The target was a PilZ domain-containing protein: MIVEHFSNGDLNLHVCNISAHGFMVDDAHSLSRGDRVIIRLPVVGRIEAYVIWTRDERAGFQFERIIRLDDFVAIIDTLQPNPRLRRNR

The starting nanobody, numbered sequentially along the chain, was: EVQLVESGGGLVQPGGSLTLSCAASGSISNALLLAWYRQAPGKKRELVAGISRDGETIYMDSVKGRFTISRDNAKNSVYLQMNSLRAEDTAVYYCAAFFGINIEYLTPYGYWGQGTLVTVSS

The two are predicted to dock like this:
Amino acid sequence: MIVEHFSNGDLNLHVCNISAHGFMVDDAHSLSRGDRVIIRLPVVGRIEAYVIWTRDERAGFQFERIIRLDDFVAIIDTLQPNPRLRRNR
Amino acid sequence: EVQLVESGGGLVQPGGSLTLSCAASGSISNALLLAWYRQAPGKKRELVAGISRDGETIYMDSVKGRFTISRDNAKNSVYLQMNSLRAEDTAVYYCAAFFGINIEYLTPYGYWGQGTLVTVSS
């Protein structure tokens, strides 16, 4: 996933998990606490986040705002909304 | 690993009521979203109602005022009270629990039940 770092340009990071408050990556090689980024999410579009912790190759980010519940549900619906009924995957 | 089992579906006349239940085999208290979805034959699955870990609720427009989602963390259960049922509410209803989202792999981190059929017909 492409993440825009304000100083370092675009990074390709593996987003492991996302909540309404933030996200975590597991391939953060050159991020420091307090770094600000922009990511593009389905439904929400561009949203700013900042690094709140780093450990080994992982980093946790907090969004500048909590994602609204209706937008969070819409993100889920953009993904595989019914895995037990899907024909492919 | 969590398994979800829905119950309470059936045949009901228009204007009637049903309560759907969803029992989880493990804790759902940390789920970011607990939700009911429905899918009618030939249509895509759609959200009916959701409840966040913080207790905020969301409903699709056509069910607002008629349906109520609730949860009981102690019983690892989520419920959907359905009132004033209409023919267009006929669908298979699915319980879902989401613990996170991996957007790059298009894989929601969560679990789904097998579904329970609700038929609203005269």

All structures were computed, and every effect on binding was a prediction drawn from the modelled interface rather than a measurement.

The first variant made three mutations in the nanobody, p.Asp54Glu in CDR2 and p.Ile103Leu and p.Leu106Lys in CDR3, and the modelled interaction got stronger. Asp54 had only grazed target His21, whereas glutamate, one methylene longer, formed a hydrogen bond with it. Leu103 kept the isoleucine's hydrophobic contacts with target Ile18 and Pro42 and exchanged target Leu41 for Met1. Lys106 gave up most of the leucine's contact with target Leu79, while framework Arg45 of the binder came to rest against target Pro83. The new hydrogen bond was a plausible source of the gain, although no mutation was tested alone. All three were carried forward as the running best.

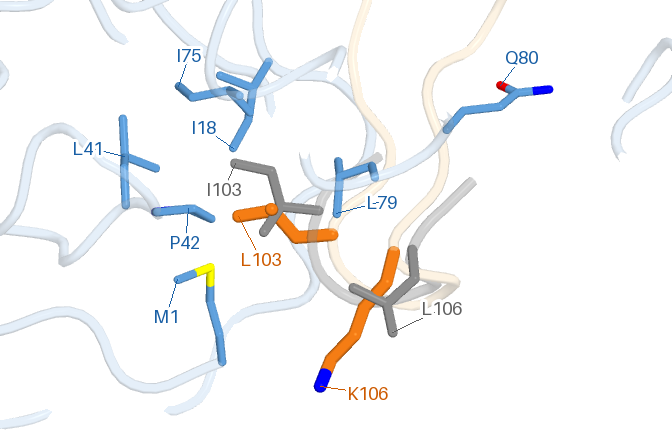
The mutations p.Ile103Leu and p.Leu106Lys, with old side chains in gray, new ones in orange, and target residues including Met1, Ile18, Pro42 and Leu79 in blue. The close-ups each come from a single predicted structure, whose polar contacts are dashed; the text counts only contacts that most of the models share.

Pairing p.Leu33Asp in CDR1 with p.Pro108Arg in CDR3 had a strongly negative predicted effect. Binder Leu33 had lain against target Val73, and binder Pro108 against target Ile76, Leu79 and Gln80. The variant could not be placed reliably on the target, so its new contacts were unknown. Both mutations brought charge to a mostly nonpolar helical surface, which probably offered little compensation for stripping water from charged groups.

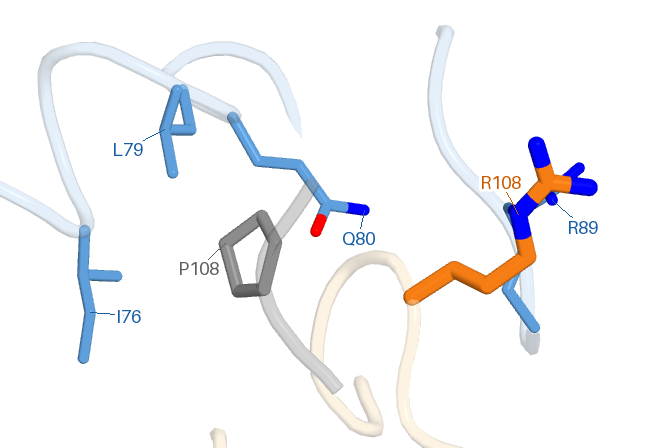
The p.Pro108Arg mutation, overlaid on the earlier design's pose, with target Ile76, Leu79, Gln80 and Arg89.

With p.Gly100Tyr and p.Asn102Trp, both in CDR3, the modelled interaction became much weaker. Gly100 had made only glancing contact with target Asn17 and Ile18, and Asn102 had no consistent partner. They flanked binder Ile101, however, whose backbone hydrogen-bonded to that target strand. No dependable binding geometry emerged. Two large rings may have crowded the strand, or the loop may have needed the backbone freedom of glycine.

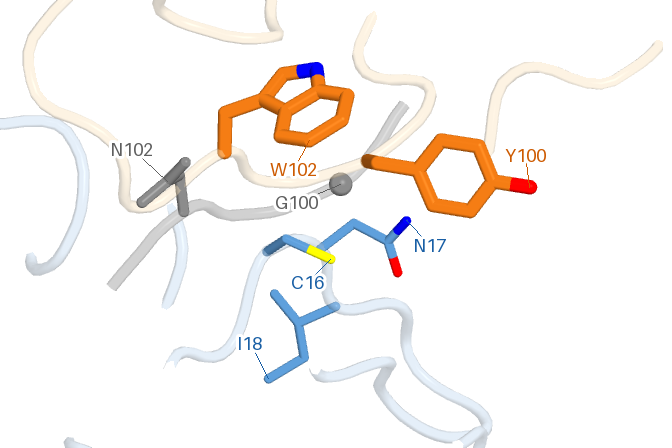
The p.Gly100Tyr and p.Asn102Trp mutations beside target Cys16, Asn17 and Ile18.

The single CDR3 mutation p.Phe98Tyr weakened the modelled interaction sharply. The phenylalanine ring had rested on target Ile76, and adding just a hydroxyl left the complex without a trustworthy arrangement. This suggested a snug, nonpolar site with either no room or no hydrogen-bond partner for the extra group.

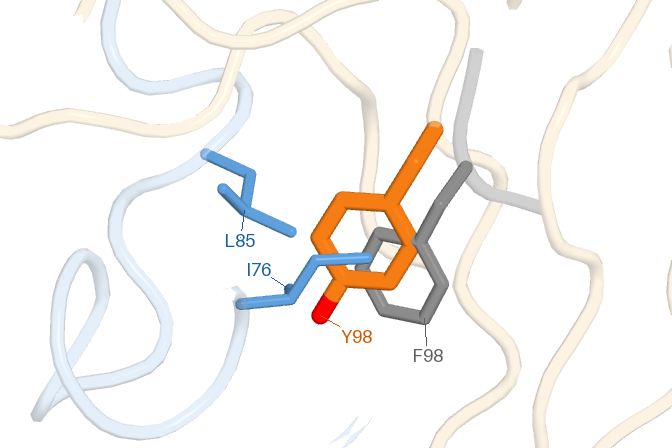
The p.Phe98Tyr mutation with target Ile76 and Leu85.

For the CDR3 combination p.Tyr105Phe, p.Lys106Gln and p.Tyr111Asn, the predicted effect was large and negative. Neither tyrosine had engaged the target steadily, and Lys106 had only brushed target Leu79, so the contacts did not explain why the variant's placement became uncertain. One or both tyrosines may have supported the shape of the loop.

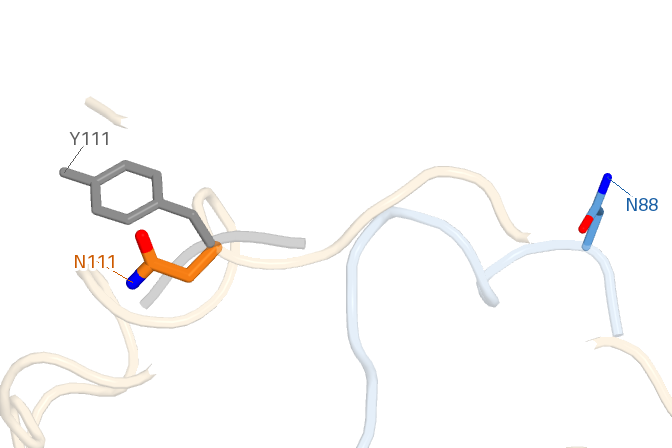
The p.Tyr111Asn mutation with target Asn88.

In CDR2, p.Glu54Arg and p.Thr57Tyr together left the modelled interaction about as strong as before. Arg54 lay against target His21 in place of the glutamate's hydrogen bond, and Tyr57, like the threonine, hardly reached target Leu69. Nearby, binder Ile58 gained contact with target Val73 while binder Glu56 lost its contact with target Leu69. The tolerance of a charge reversal suggested that position 54 did not strictly need an acid. Neither mutation was kept.

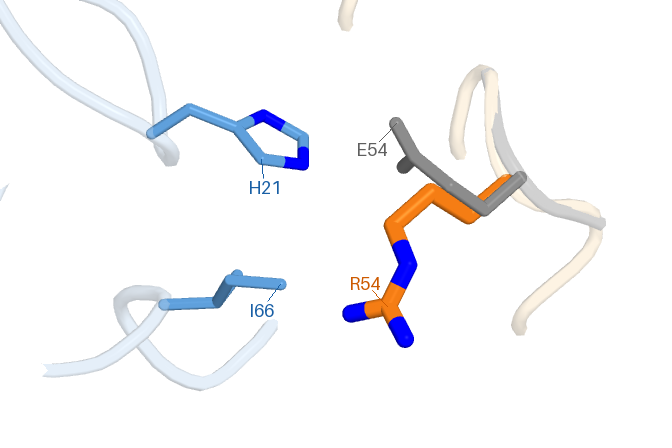
The p.Glu54Arg mutation with target His21 and Ile66.

The predicted effect of p.Lys106Leu with p.Thr107Ser, in CDR3, was neutral. The restored leucine stayed at the fringe of target Leu79, as the lysine had, and Ser107 lost the threonine's faint contact with the same residue. Binder Leu33 picked up a contact with target Ile76. Both mutated positions appeared peripheral, and the running best stayed unchanged.

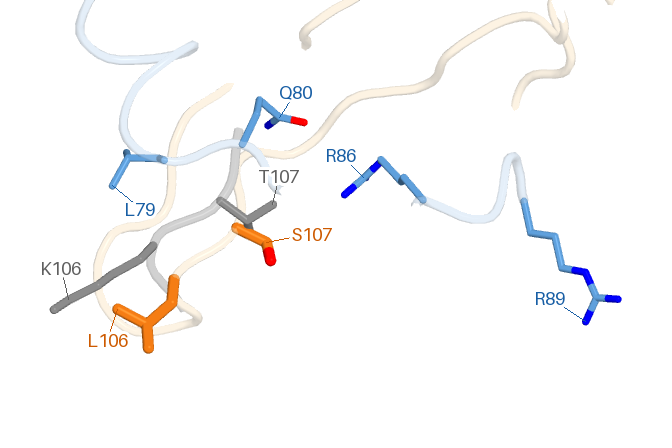
The p.Lys106Leu and p.Thr107Ser mutations with target Leu79, Gln80, Arg86 and Arg89.

Reversing a CDR3 charge with p.Glu104Arg made the modelled interaction weaker. In the running best, Glu104 had hydrogen-bonded to target His14; with arginine, the binding geometry was unresolved. A carboxylate can accept a hydrogen bond from histidine, whereas the longer, positive arginine side chain is a donor, so loss of that pairing was a likely cause.

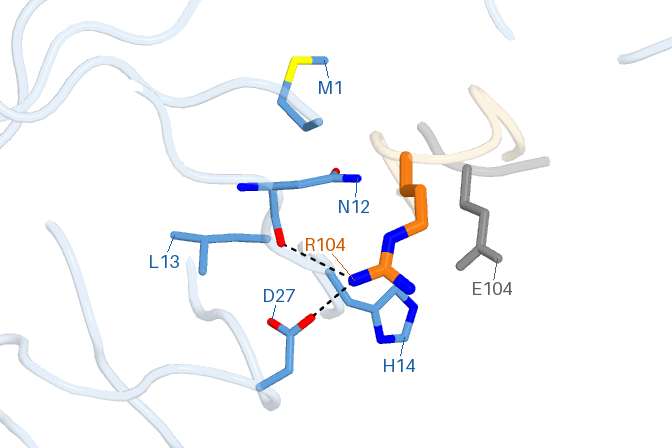
The p.Glu104Arg mutation with target Met1, Asn12, Leu13, His14 and Asp27.

A variant carrying p.Glu56Met in CDR2 and p.Asn102Thr in CDR3 had a markedly negative predicted effect. Glu56 had leaned on target Leu69, which methionine might have been expected to suit, and Asn102 had lacked a stable target contact. The old contacts thus offered little explanation, and no reliable new ones could be read. The branched threonine may have distorted the loop next to binder Ile101. Both variants that replaced Asn102 fared badly, but each included another mutation.

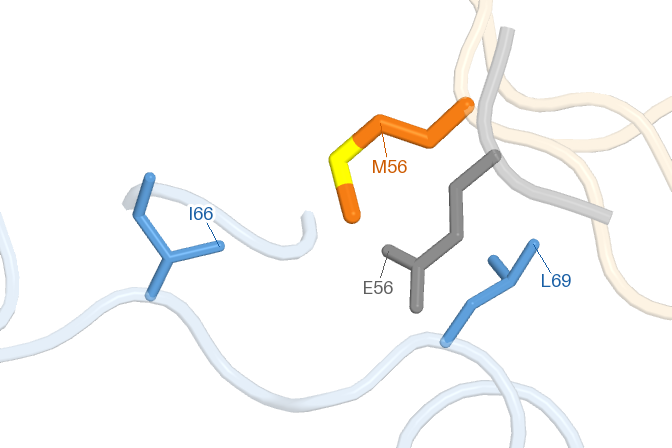
The p.Glu56Met mutation with target Ile66 and Leu69.

On its own, p.Ile58Met in CDR2 gave a weaker modelled interaction. Ile58 had sat against Leu69 and Asp70 at the start of the target helix, and the methionine variant had no well-defined position on the target. Since both side chains are hydrophobic, shape probably mattered: compact, branched isoleucine may have fitted this spot better than a longer, flexible chain.

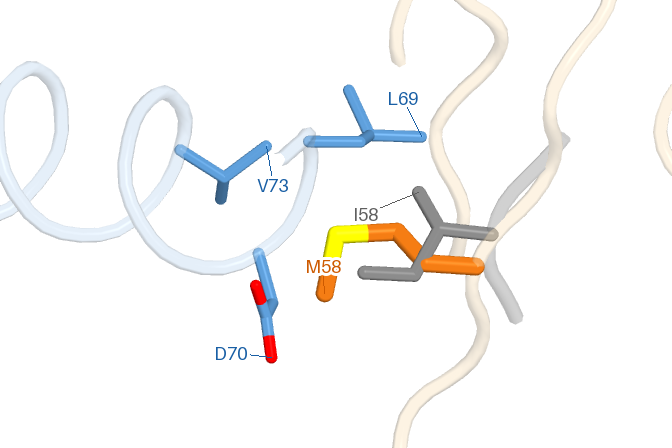
The p.Ile58Met mutation with target Leu69, Asp70 and Val73.

Three CDR3 mutations, p.Lys106Leu, p.Thr107Arg and p.Gly110Asp, produced no appreciable change in predicted binding. Leu106 made fuller contact with target Leu79 than lysine had, while Arg107 only skimmed it, as threonine had. Asp110 lost the glycine's marginal contact with target Arg89. Binder Tyr109 gained a hydrogen bond to the backbone of target Cys16 and a contact with target Asn17. These added contacts brought no net predicted benefit, and the variant was set aside.

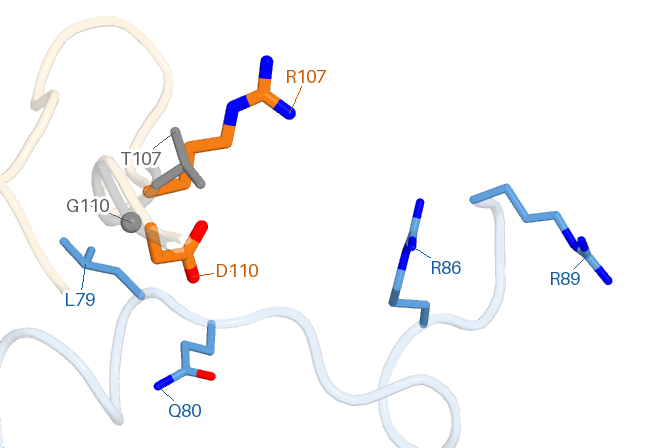
The p.Thr107Arg and p.Gly110Asp mutations with target Leu79, Gln80, Arg86 and Arg89.

When p.Arg53Asn and p.Glu54Ala in CDR2 were combined with p.Phe98Val in CDR3, the modelled interaction got far weaker. Arg53 had lightly touched target His21, Glu54 had hydrogen-bonded to it, and Phe98 had covered target Ile76. All three replacements were smaller, and no convincing complex was obtained. Alanine could not supply the side-chain hydrogen bond, and valine probably fell short of the helix, but their shares of the loss could not be separated.

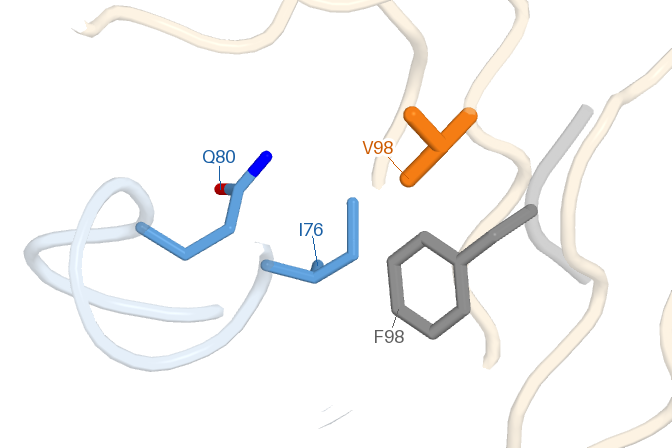
The p.Phe98Val mutation with target Ile76 and Gln80.

Tested alone, p.Leu33Tyr in CDR1 had a strongly negative predicted effect. Leucine had supplied an aliphatic partner for target Val73, and the tyrosine variant could not be positioned with confidence. Its rigid ring and polar tip were probably hard to accommodate against this hydrophobic face of the helix.

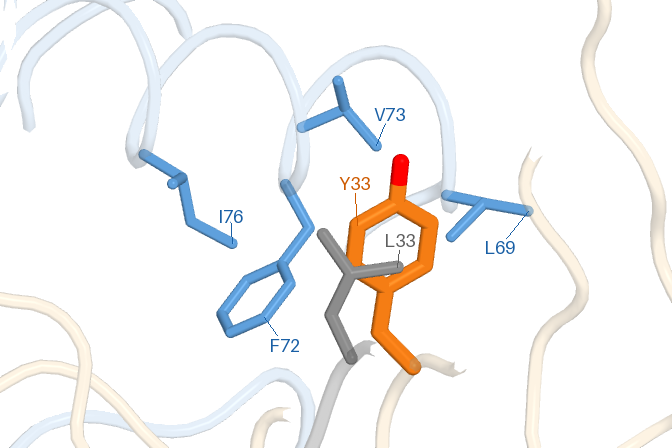
The p.Leu33Tyr mutation with target Leu69, Phe72, Val73 and Ile76.

Enlarging a CDR3 ring through p.Phe98Trp weakened the modelled interaction. The binding geometry became uncertain, leaving it unclear whether tryptophan retained the phenylalanine's contact with target Ile76. The loss was smaller than with tyrosine, which hinted that the site tolerated extra aromatic bulk better than a hydroxyl, although phenylalanine outperformed both.

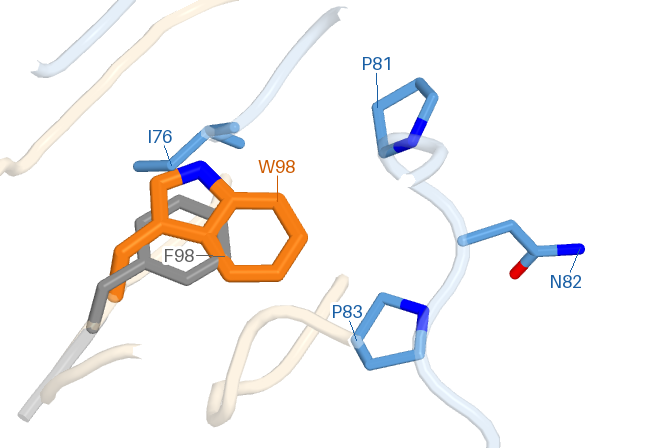
The p.Phe98Trp mutation with target Ile76, Pro81, Asn82 and Pro83.

With p.Leu33Phe in CDR1 and p.Glu104Ser in CDR3, the predicted effect was heavily negative. The mutations replaced the leucine on target Val73 and the glutamate bonded to target His14, and no credible placement remained. Serine may have been too short to reach the histidine. The result also fitted a poor tolerance of rings at binder position 33, though it could not establish that independently.

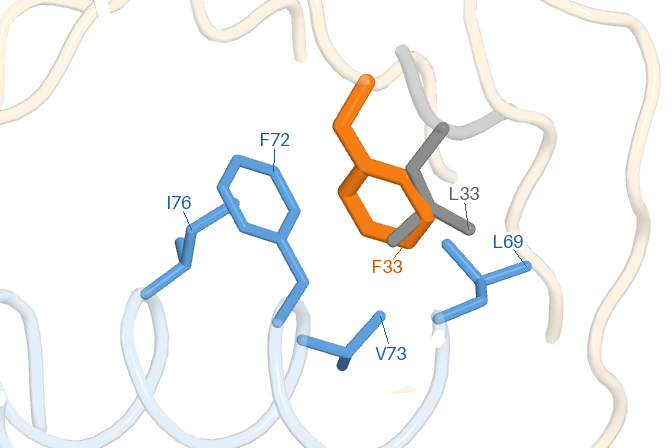
The p.Leu33Phe mutation with target Leu69, Phe72, Val73 and Ile76.

The CDR3 pair p.Phe98Ile and p.Ile101Glu made the modelled interaction much weaker. Ile101 had bridged two parts of the target, its backbone hydrogen-bonding to Asn17 on the strand and its side chain nestling among Phe72, Ile75 and Ile76 on the helix. Binder Phe98 had also contacted target Ile76. The variant's own contacts could not be determined, but placing a carboxylate in that hydrophobic cluster while removing a neighboring ring was probably costly.

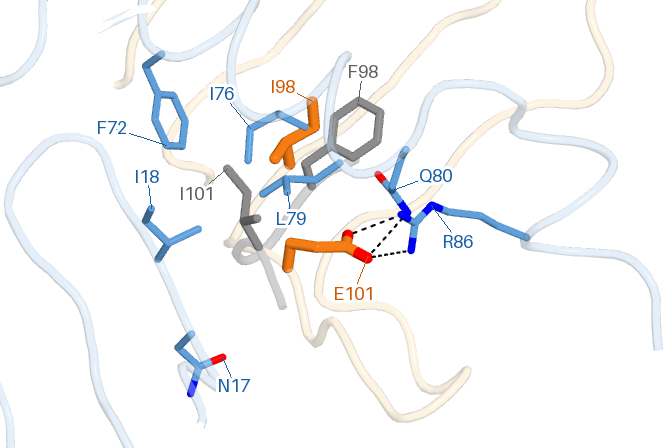
The p.Phe98Ile and p.Ile101Glu mutations with target residues including Asn17, Ile18, Phe72 and Ile76.

Combining p.Leu32Asp in CDR1 with p.Arg53Gln in CDR2 made the modelled interaction much stronger. Leu32 had contacted target Ser19 and Phe72. Aspartate kept both contacts, added target Ala20 and hydrogen-bonded to its backbone, a role well suited to a short carboxylate beside a loop with an available amide. Gln53 settled against target His21, which arginine had scarcely reached. Elsewhere, binder Leu33 gained target Phe72, binder Glu54 gained target Ile66, and binder Tyr109 bonded to the backbone of target Cys16, while binder Pro108 lost target Leu79. A better polar fit to the target loop from Ser19 to His21 was a reasonable explanation, with credit belonging to the pair. Both mutations entered the running best.

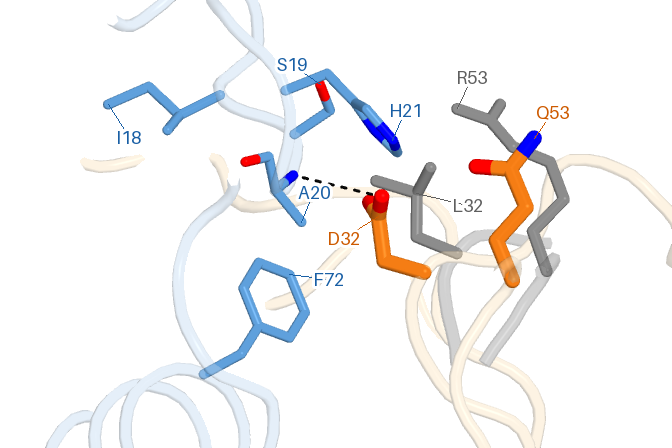
The p.Leu32Asp and p.Arg53Gln mutations with target Ile18, Ser19, Ala20, His21 and Phe72.

On this new background, p.Gly110Asp alone in CDR3 had a positive predicted effect. Neither glycine nor aspartate held a steady target contact, so direct contacts did not explain the gain. Binder Glu56 acquired a hydrogen bond to the backbone of target Leu69, binder Ile101 gained target Leu79, and binder Pro108 lost target Ile76. Replacing the flexible glycine may have adjusted how the loop sat. The same mutation had earlier been part of a neutral variant, suggesting that its value depended on the surrounding sequence. This time it was carried forward.

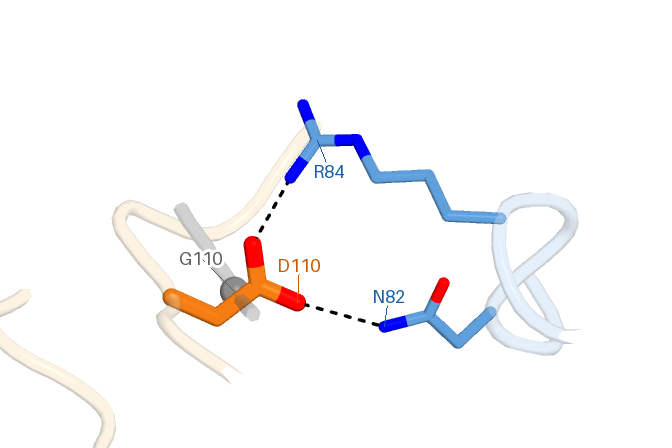
The p.Gly110Asp mutation with target Asn82 and Arg84.

Introducing p.Asp32Lys in CDR1 and p.Phe99Tyr in CDR3 left the modelled interaction far weaker. Asp32 had contacted target Ser19, Ala20 and Phe72, whereas Phe99 had only grazed target Asn17. No reliable arrangement was found for the variant. A lysine side chain could not accept the hydrogen bond from the backbone of target Ala20, making it the likelier cause, though a contribution from the tyrosine was not excluded. Neither mutation was retained.

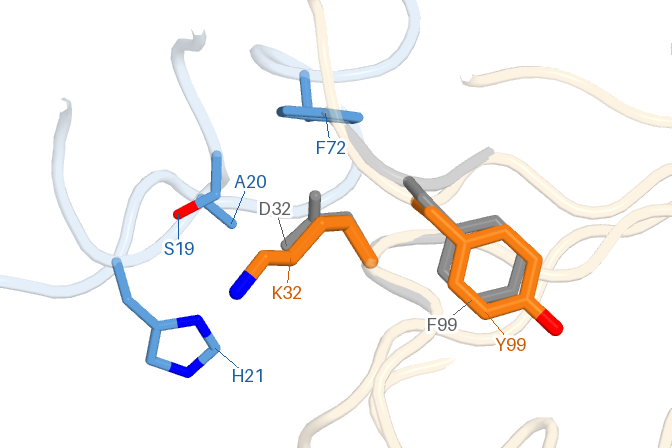
The p.Asp32Lys and p.Phe99Tyr mutations, overlaid on the earlier design's pose, with target Ser19, Ala20, His21 and Phe72.

The best design overall carried p.Leu32Asp, p.Arg53Gln, p.Asp54Glu, p.Ile103Leu, p.Leu106Lys and p.Gly110Asp. Its interface was predicted with confidence, and its modelled interaction was much stronger than that of the starting nanobody. Its sequence was: EVQLVESGGGLVQPGGSLTLSCAASGSISNADLLAWYRQAPGKKRELVAGISQEGETIYMDSVKGRFTISRDNAKNSVYLQMNSLRAEDTAVYYCAAFFGINLEYKTPYDYWGQGTLVTVSS

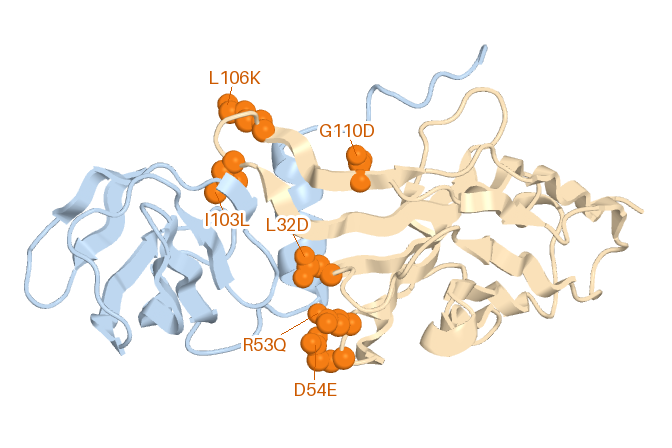
The whole final complex, with the target in pale blue, the binder in pale orange and the side chains that differ from the start as orange spheres.

The predictions favored a binder that met the target helix with closely fitted nonpolar side chains. Binder Leu33 lay on target Phe72 and Val73, binder Ile58 on target Leu69 and Asp70, and binder Phe98 on target Ile76, and single mutations supported each of these choices. Binder Ile101 sat among target Phe72, Ile75, Ile76 and Leu79 while its backbone bonded to target Asn17 and Ile18. Binder Leu103 extended the hydrophobic contact to target Met1, Ile18 and Pro42.

Around that core, the predictions favored polar partners: binder Asp32 for the backbone of target Ala20, binder Gln53 and Glu54 for target His21, and binder Glu104 for target His14. Asp110 in the binder appeared to help indirectly, and binder positions 54, 57, 106 and 107 tolerated some variation. The results argued against tyrosine at binder position 33, methionine at 58, tyrosine or tryptophan at 98, and arginine at 104. Less directly, because the mutations came in combinations, they also discouraged lysine at 32, charge at 33, 101 or 108, phenylalanine at 33, smaller side chains at 98, and bulky residues on either side of binder Ile101.